Student: A phenylalanine sits among the helices and loops of this site on dihydrofolate reductase. What suits a nanobody binding there?

The target: MMISLIVAVANNGVIGHNNDLPWHISADLQNFKRITTGHCMVLGRKNYESIGRALPQRTNIVLTRQKDFIAPGCVVLHDLPQALEYARAQGESEVFIIGGAEIYRQAWPLIHKIYLTWVHRDFTGDVFFPFWDSSATSNTPLGEAWKITHREDFPAVEDIPAFSFLELEK

The starting nanobody: QVQLVESGGGLVRPGGSLRLSCAASGSDFSIYSMGWYRQAPGKQRELVARIGRKGGTDYADSVKGRFTISRDNAKNAVYLQMNSLKPEDTAVYYCNAGRSLYVDENYWGQGTQVTVSS

In silico complex, binder last:
Amino acid sequence: MMISLIVAVANNGVIGHNNDLPWHISADLQNFKRITTGHCMVLGRKNYESIGRALPQRTNIVLTRQKDFIAPGCVVLHDLPQALEYARAQGESEVFIIGGAEIYRQAWPLIHKIYLTWVHRDFTGDVFFPFWDSSATSNTPLGEAWKITHREDFPAVEDIPAFSFLELEK
Amino acid sequence: QVQLVESGGGLVRPGGSLRLSCAASGSDFSIYSMGWYRQAPGKQRELVARIGRKGGTDYADSVKGRFTISRDNAKNAVYLQMNSLKPEDTAVYYCNAGRSLYVDENYWGQGTQVTVSS
């Protein structure tokens, strides 16, 4: 089973502000839906609470330490090993780690592939991607271990910042 | 469907105050980020103030110290207290409810006119 991470990151490493994204990029949301549809997704309780429902046409695995937490339409589990074993038992070929920052941190040693949306602007934010090095001299702020296998660049248009879709593998 | 209705706009002299209200219906707004935007004639719509689900706020530099955004989730309402108004604050003010993390939900009110007459 492939373990993939999907994340959108601002140029300065921001992934969240005031419990949401500080940008609105419809193409990125469409890309997220396209990539994750038909698959298992693993997310933390706080990210589930930001959505308020199960996302359709995919298996939503919510991780929480709360034993009695209820998330209608979701699979509620209590640690990352349980989530990965559940996905394997479903016959999953590629499971997606979708955040937030603590879930990314726990999954990082296990990740085979990254789907990165790189937003080419600095944003004010209160949540940061823990493995983002904006001082890096490599081709991406993720470091030299991750090789770009696909890149699609989009220019700034009106209120939409410039961004890129990247796929990265070790 | 989410509906947003602004009120409290009007004509005011420079240095005056207004309080804008935005009443929301059709959903529980405790899950949305809420904001006020404005559009002056011939200009692009710009952010004025925004408030997150848990009360974190952001302000445009031009309104910091003069405007205060607040929300009342029990009433599904958001407010903009505008003090020390200037002619440059003249615009149509729009309420917004949105969230962008994993979902694309973005709702706008019809706007309320604020005119600061010098």

Tutor: Every structure and effect on binding here comes from computation rather than experiment. Numbering runs sequentially along each chain, without an antibody scheme. Of the nanobody's binding loops, CDR3 reaches toward that phenylalanine, target Phe32, while CDR2 meets target His17 to Asn19.

Student: Binder Ser33, in CDR1, grazes target Asp20, and Lys54, in CDR2, rests against target Asn19. What do S33R and K54L do?

Tutor: They give a better predicted binder, and both carry forward. Arg33 forms a salt bridge with Asp20, while Leu54 keeps the Asn19 contact without a charge. Either substitution could be responsible.

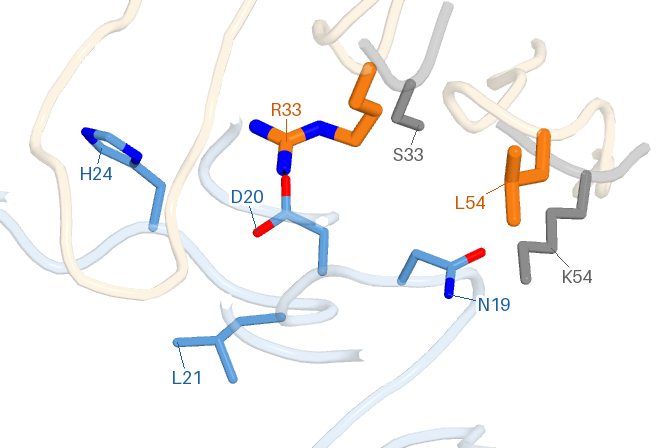
S33R and K54L near target Asn19 and Asp20, with old side chains gray, new ones orange and target residues blue. Throughout, dashed lines are the polar contacts of just the one model drawn; some don't hold up in repeat predictions, and the text doesn't count them.

Student: In CDR3, Ser100 hydrogen-bonds to target Asp20, Trp23 and His24, and Asp104 contacts target His24, Ser26 and Leu29. How about S100R with D104Y?

Tutor: The pair is predicted to strengthen binding and joins the best design so far. Arg100 keeps its backbone bond to Asp20, lies along target Leu21, Trp23 and His24, and bonds to the backbone of target Pro22. Tyr104 leans on His24. Larger side chains may cover this loop better.

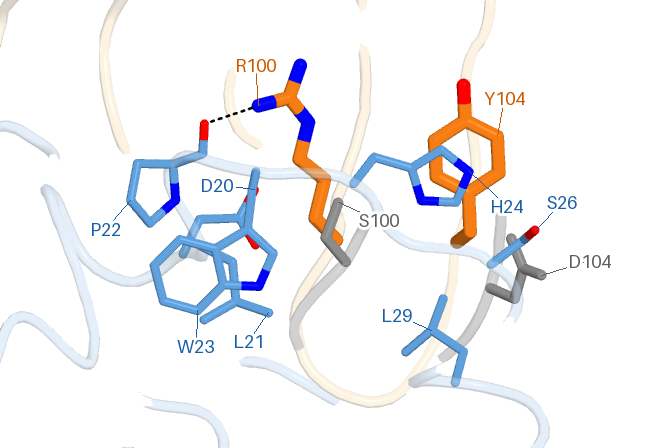
S100R and D104Y beside target Asp20 through His24.

Student: Binder Val103 only brushes target Leu29 and Leu55, while Tyr104 meets target His24. What happens with V103G and Y104R?

Tutor: This variant is a far poorer predicted binder, with no reliable placement on the target. Glycine might loosen CDR3, or arginine might suit His24 less well, but there are no dependable contacts to judge by.

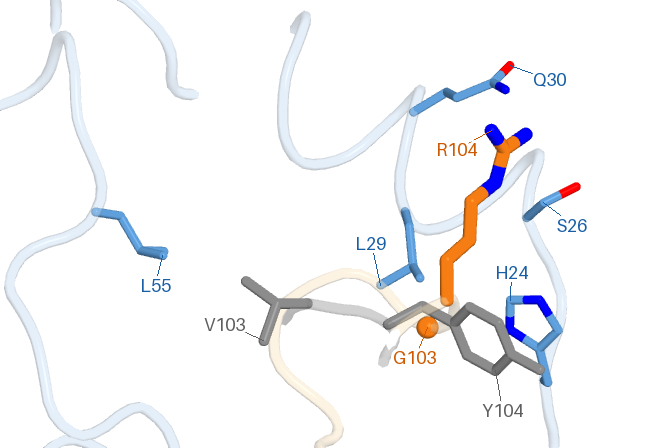
V103G and Y104R, overlaid on the earlier pose, near target His24, Leu29 and Leu55.

Student: And I31Y with D58R? Ile31, in CDR1, skims target Glu49 to Gly52, and Asp58, in CDR2, hydrogen-bonds to target His17 and Asn18.

Tutor: Together they are predicted to be very damaging, and the binding geometry becomes uncertain. Arginine cannot accept hydrogen bonds as aspartate does, a plausible cause, though tyrosine's bulk may also matter.

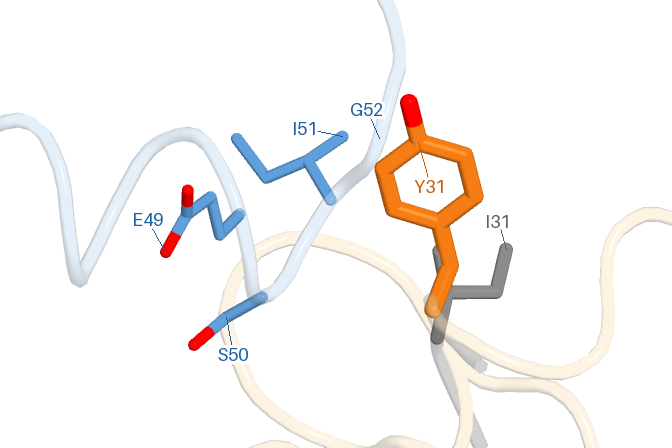
I31Y beside target Glu49 through Gly52.

Student: Gly56, in CDR2, makes only faint contact with target Asn18. What does G56F do?

Tutor: It is predicted to weaken binding greatly, leaving no trustworthy arrangement of the complex. The CDR2 turn may need glycine's small size or backbone freedom.

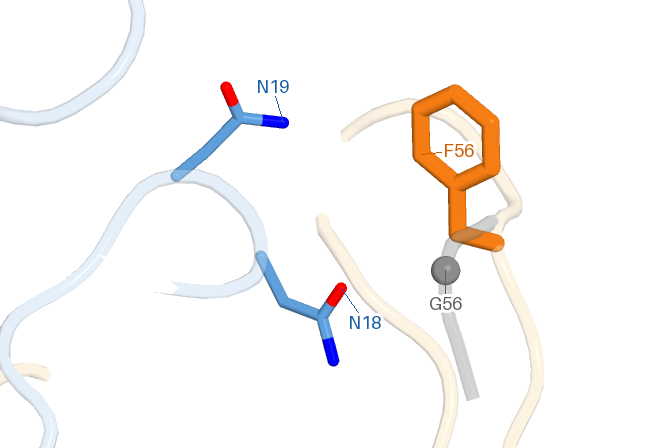
G56F near target Asn18 and Asn19.

Student: Binder Gly52 also grazes target Asn18. Tyr102, in CDR3, nestles among target Phe32, Asn47, Ile51 and Ile98, hydrogen-bonding to Asn47 and the Ile98 backbone. What of G52Y with Y102S?

Tutor: That makes a much poorer predicted binder. The nanobody shifts, and although Tyr52 meets target Asn18 and Asp20, Ser102 retains none of the pocket contacts. Emptying the pocket probably hurts, but the added bulk in CDR2 could contribute.

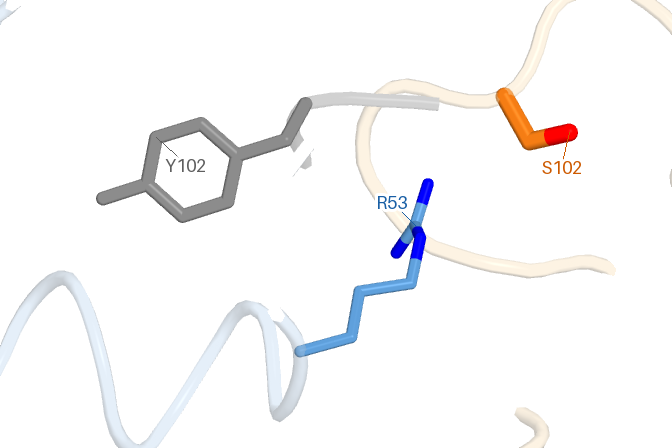
Y102S near target Arg53, with the old binder overlaid on the new pose.

Student: Binder Arg100 runs along target Asp20 to His24, and Tyr104 touches that histidine too. How do R100F and Y104N fare?

Tutor: They are predicted to be highly damaging. Phe100 loses target Leu21, Pro22 and Trp23, and binder Arg33 loses its salt bridge. Asn104 hydrogen-bonds to target His24 and Ser26, and binder Glu105 pairs with target Arg53, but these gains apparently fail to compensate.

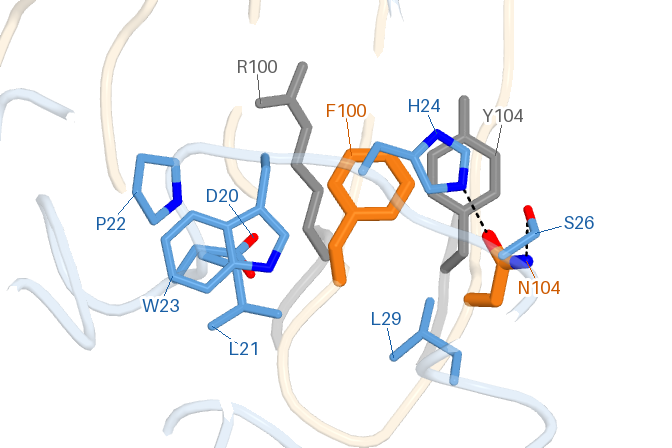
R100F and Y104N with target Asp20 through His24 and Ser26.

Student: Binder Arg33 has its salt bridge to target Asp20 in the best design so far. What if R33S restores serine?

Tutor: The reversal is predicted to be advantageous, and it is kept. Ser33 hardly reaches Asp20, and binder Arg100 loses contact with target Trp23, so the contacts don't explain the gain. Perhaps confining arginine and stripping away its water costs more than the bridge repays. This hints that K54L drove the earlier gain, although CDR3 has since changed.

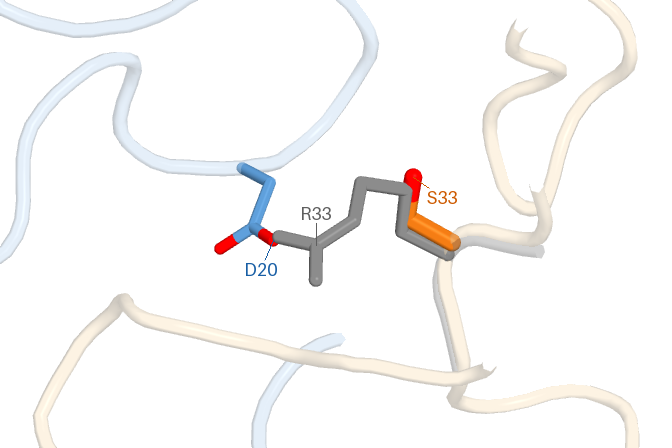
R33S beside target Asp20.

Student: What about Y102R and Y104L? These binder tyrosines occupy the target's Phe32 pocket and flank its His24, respectively.

Tutor: The variant is a far poorer predicted binder. Arg102 still touches target Phe32 and Ile51 and bonds to the backbones of target Ile6 and Ile98, but loses Asn47. Leu104 stays against His24. Burying a charge among greasy residues may be costly, though neither substitution is isolated.

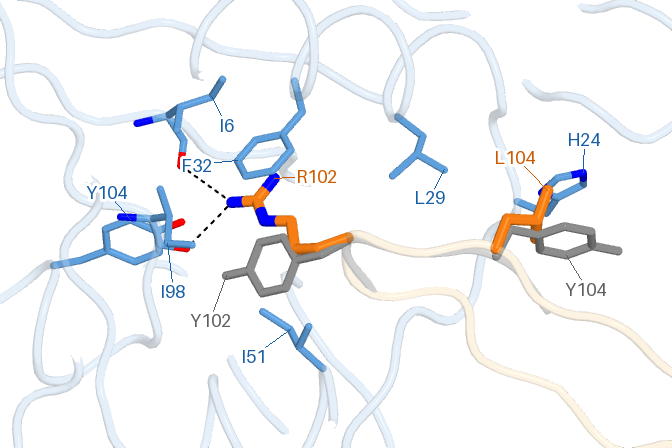
Y102R and Y104L with target Ile6, His24, Phe32, Ile51 and Ile98.

Student: Binder Gly52 lies at the edge of target Asn18. Arg99, in CDR3, bonds to the backbone of target Ile51, close to the similarly charged target Arg53. What comes of G52Q and R99E?

Tutor: They are predicted to weaken binding sharply, and no credible pose emerges. Glutamate would remove the repulsion, but its side chain cannot donate a hydrogen bond to a backbone carbonyl. Glutamine might also crowd CDR2.

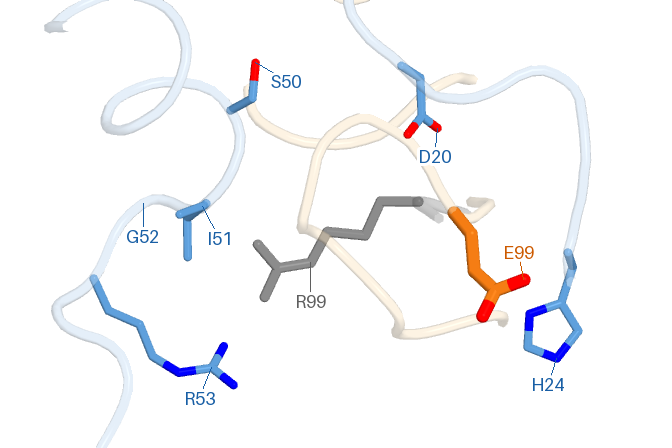
R99E, overlaid on the earlier pose, near target Ile51 and Arg53.

Student: And Y102H alone, replacing the ring that contacts target Phe32, Asn47, Ile51 and Ile98?

Tutor: It is predicted to be severely damaging, with the nanobody's position left unresolved. Histidine is smaller and more polar, so it probably neither fills the pocket nor reaches tyrosine's hydrogen-bond partners.

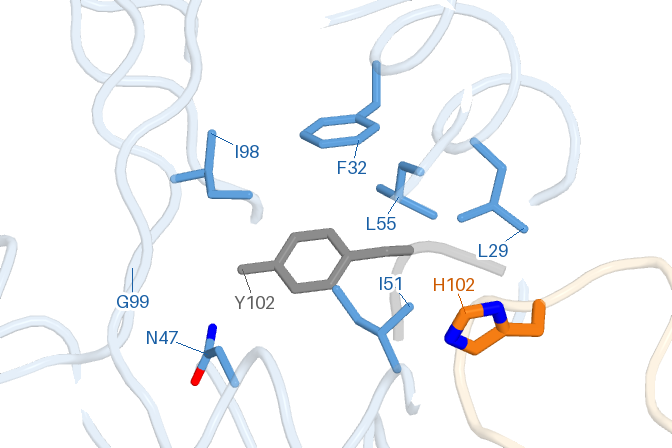
Y102H, overlaid on the earlier pose, among target Phe32, Asn47, Ile51 and Ile98.

Student: Binder Arg100 holds target Asp20, Leu21 and Pro22, and shares target His24 with Tyr104. What do R100Y and Y104V give?

Tutor: A much poorer predicted binder, whose contacts cannot be assigned reliably. Both variants with a ring at position 100 fare badly, suggesting that a flexible donor fits better, but both also replace Tyr104.

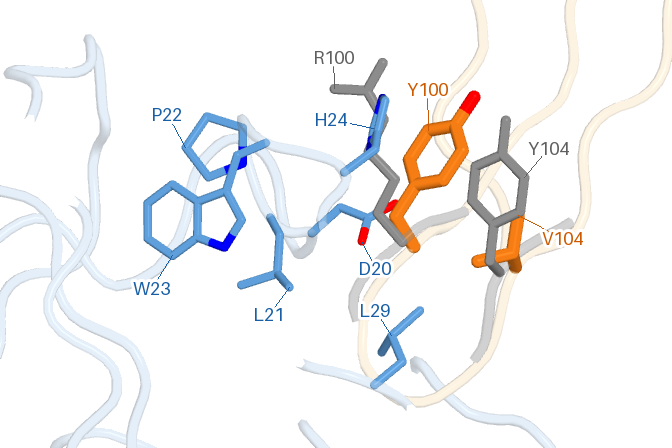
R100Y and Y104V near target Asp20 through His24.

Student: Binder Gly98 just brushes target Asp20, and Arg99 bonds to target Ile51. How about G98S with R99K?

Tutor: They are predicted to be tolerated, with no clear gain, so neither is kept. Ser98 remains marginal, while Lys99 preserves the bond to the Ile51 backbone, still near target Arg53. Either positively charged donor seems to serve.

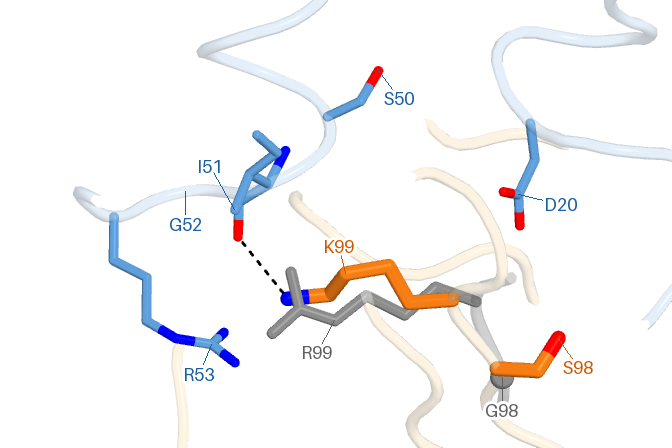
G98S and R99K with target Asp20, Ile51 and Arg53.

Student: Binder Val103 sits at the fringe of target Leu29, Arg53 and Leu55. What does V103I change?

Tutor: Predicted binding stays about the same, and valine remains. Isoleucine's extra carbon settles against Leu55, apparently too small an addition to matter.

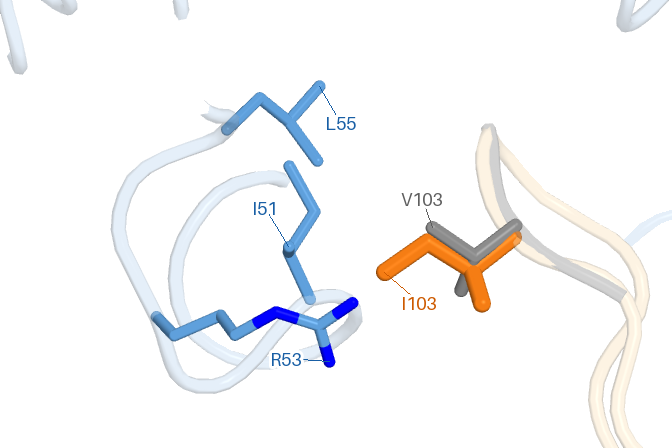
V103I near target Ile51, Arg53 and Leu55.

Student: Binder Arg100 hydrogen-bonds to target Asp20 and Pro22, and Tyr102 to target Asn47 and Ile98. What follows from R100S and Y102F?

Tutor: They are predicted to weaken binding, though less than the other variants that replace Tyr102. Phe102 keeps the pocket packing without the hydrogen bonds, and Ser100 keeps only its backbone bond to Asp20. The ring seems to preserve part of the fit, and either substitution could account for the loss.

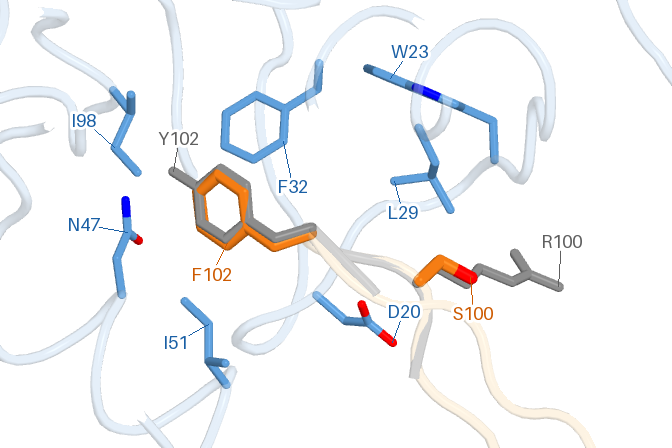
R100S and Y102F with target Asp20, Phe32, Asn47 and Ile98.

Student: Binder Leu101 rests against target Leu21, with its backbone bonded to target Asp20. What about L101E?

Tutor: It is predicted to be very damaging, and no convincing complex results. A likely reason is that it trades a hydrophobic contact for a negative charge near Asp20.

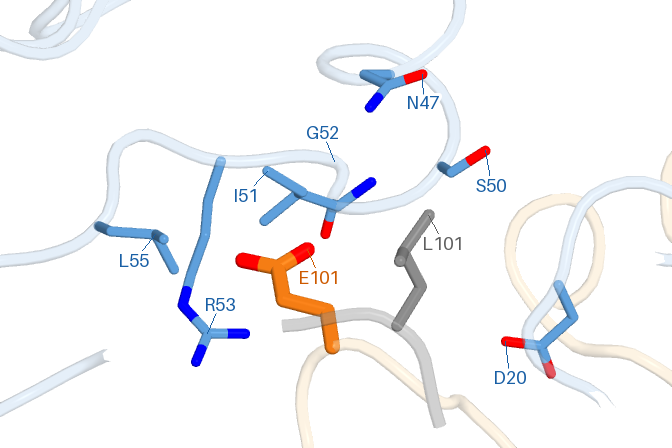
L101E, overlaid on the earlier pose, near target Asp20, Asn47 and Ile51.

Student: Which design is best overall?

Tutor: The one carrying K54L, S100R and D104Y, with Ser33 restored. It is a far better predicted binder than the start, and its interface is modelled with confidence.

Its sequence: QVQLVESGGGLVRPGGSLRLSCAASGSDFSIYSMGWYRQAPGKQRELVARIGRLGGTDYADSVKGRFTISRDNAKNAVYLQMNSLKPEDTAVYYCNAGRRLYVYENYWGQGTQVTVSS

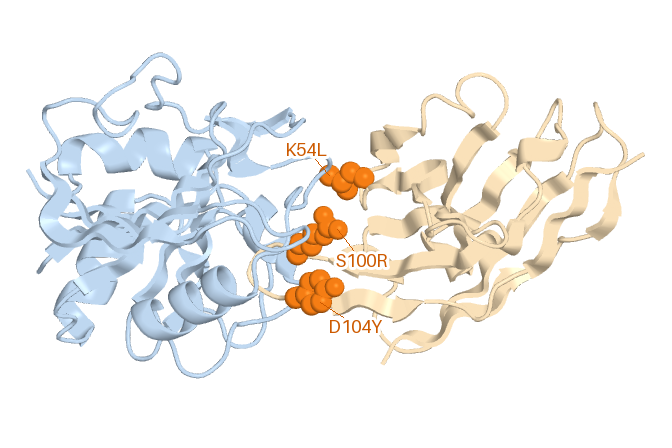
The whole final complex, with the target pale blue, the binder pale orange and side chains that differ from the start as orange spheres.

Student: So what does this target want from a binder?

Tutor: The predictions favor tyrosine at binder position 102, its ring against target Phe32 and its hydroxyl available to target Asn47 and Ile98. Beside it they favor hydrophobic Leu101 against target Leu21, and arginine or lysine at 99 for the backbone of target Ile51. Binder Arg100 and Tyr104 are favored as a pair around target His24, while 103 accepts valine or isoleucine.

Outside CDR3, they favor serine over arginine at 33 and, less certainly, Leu54 against target Asn19 and Asp58 toward target His17 and Asn18. They argue against a smaller or charged residue at binder position 102, an acid at 101, and bulk in place of Gly56 or possibly Gly52.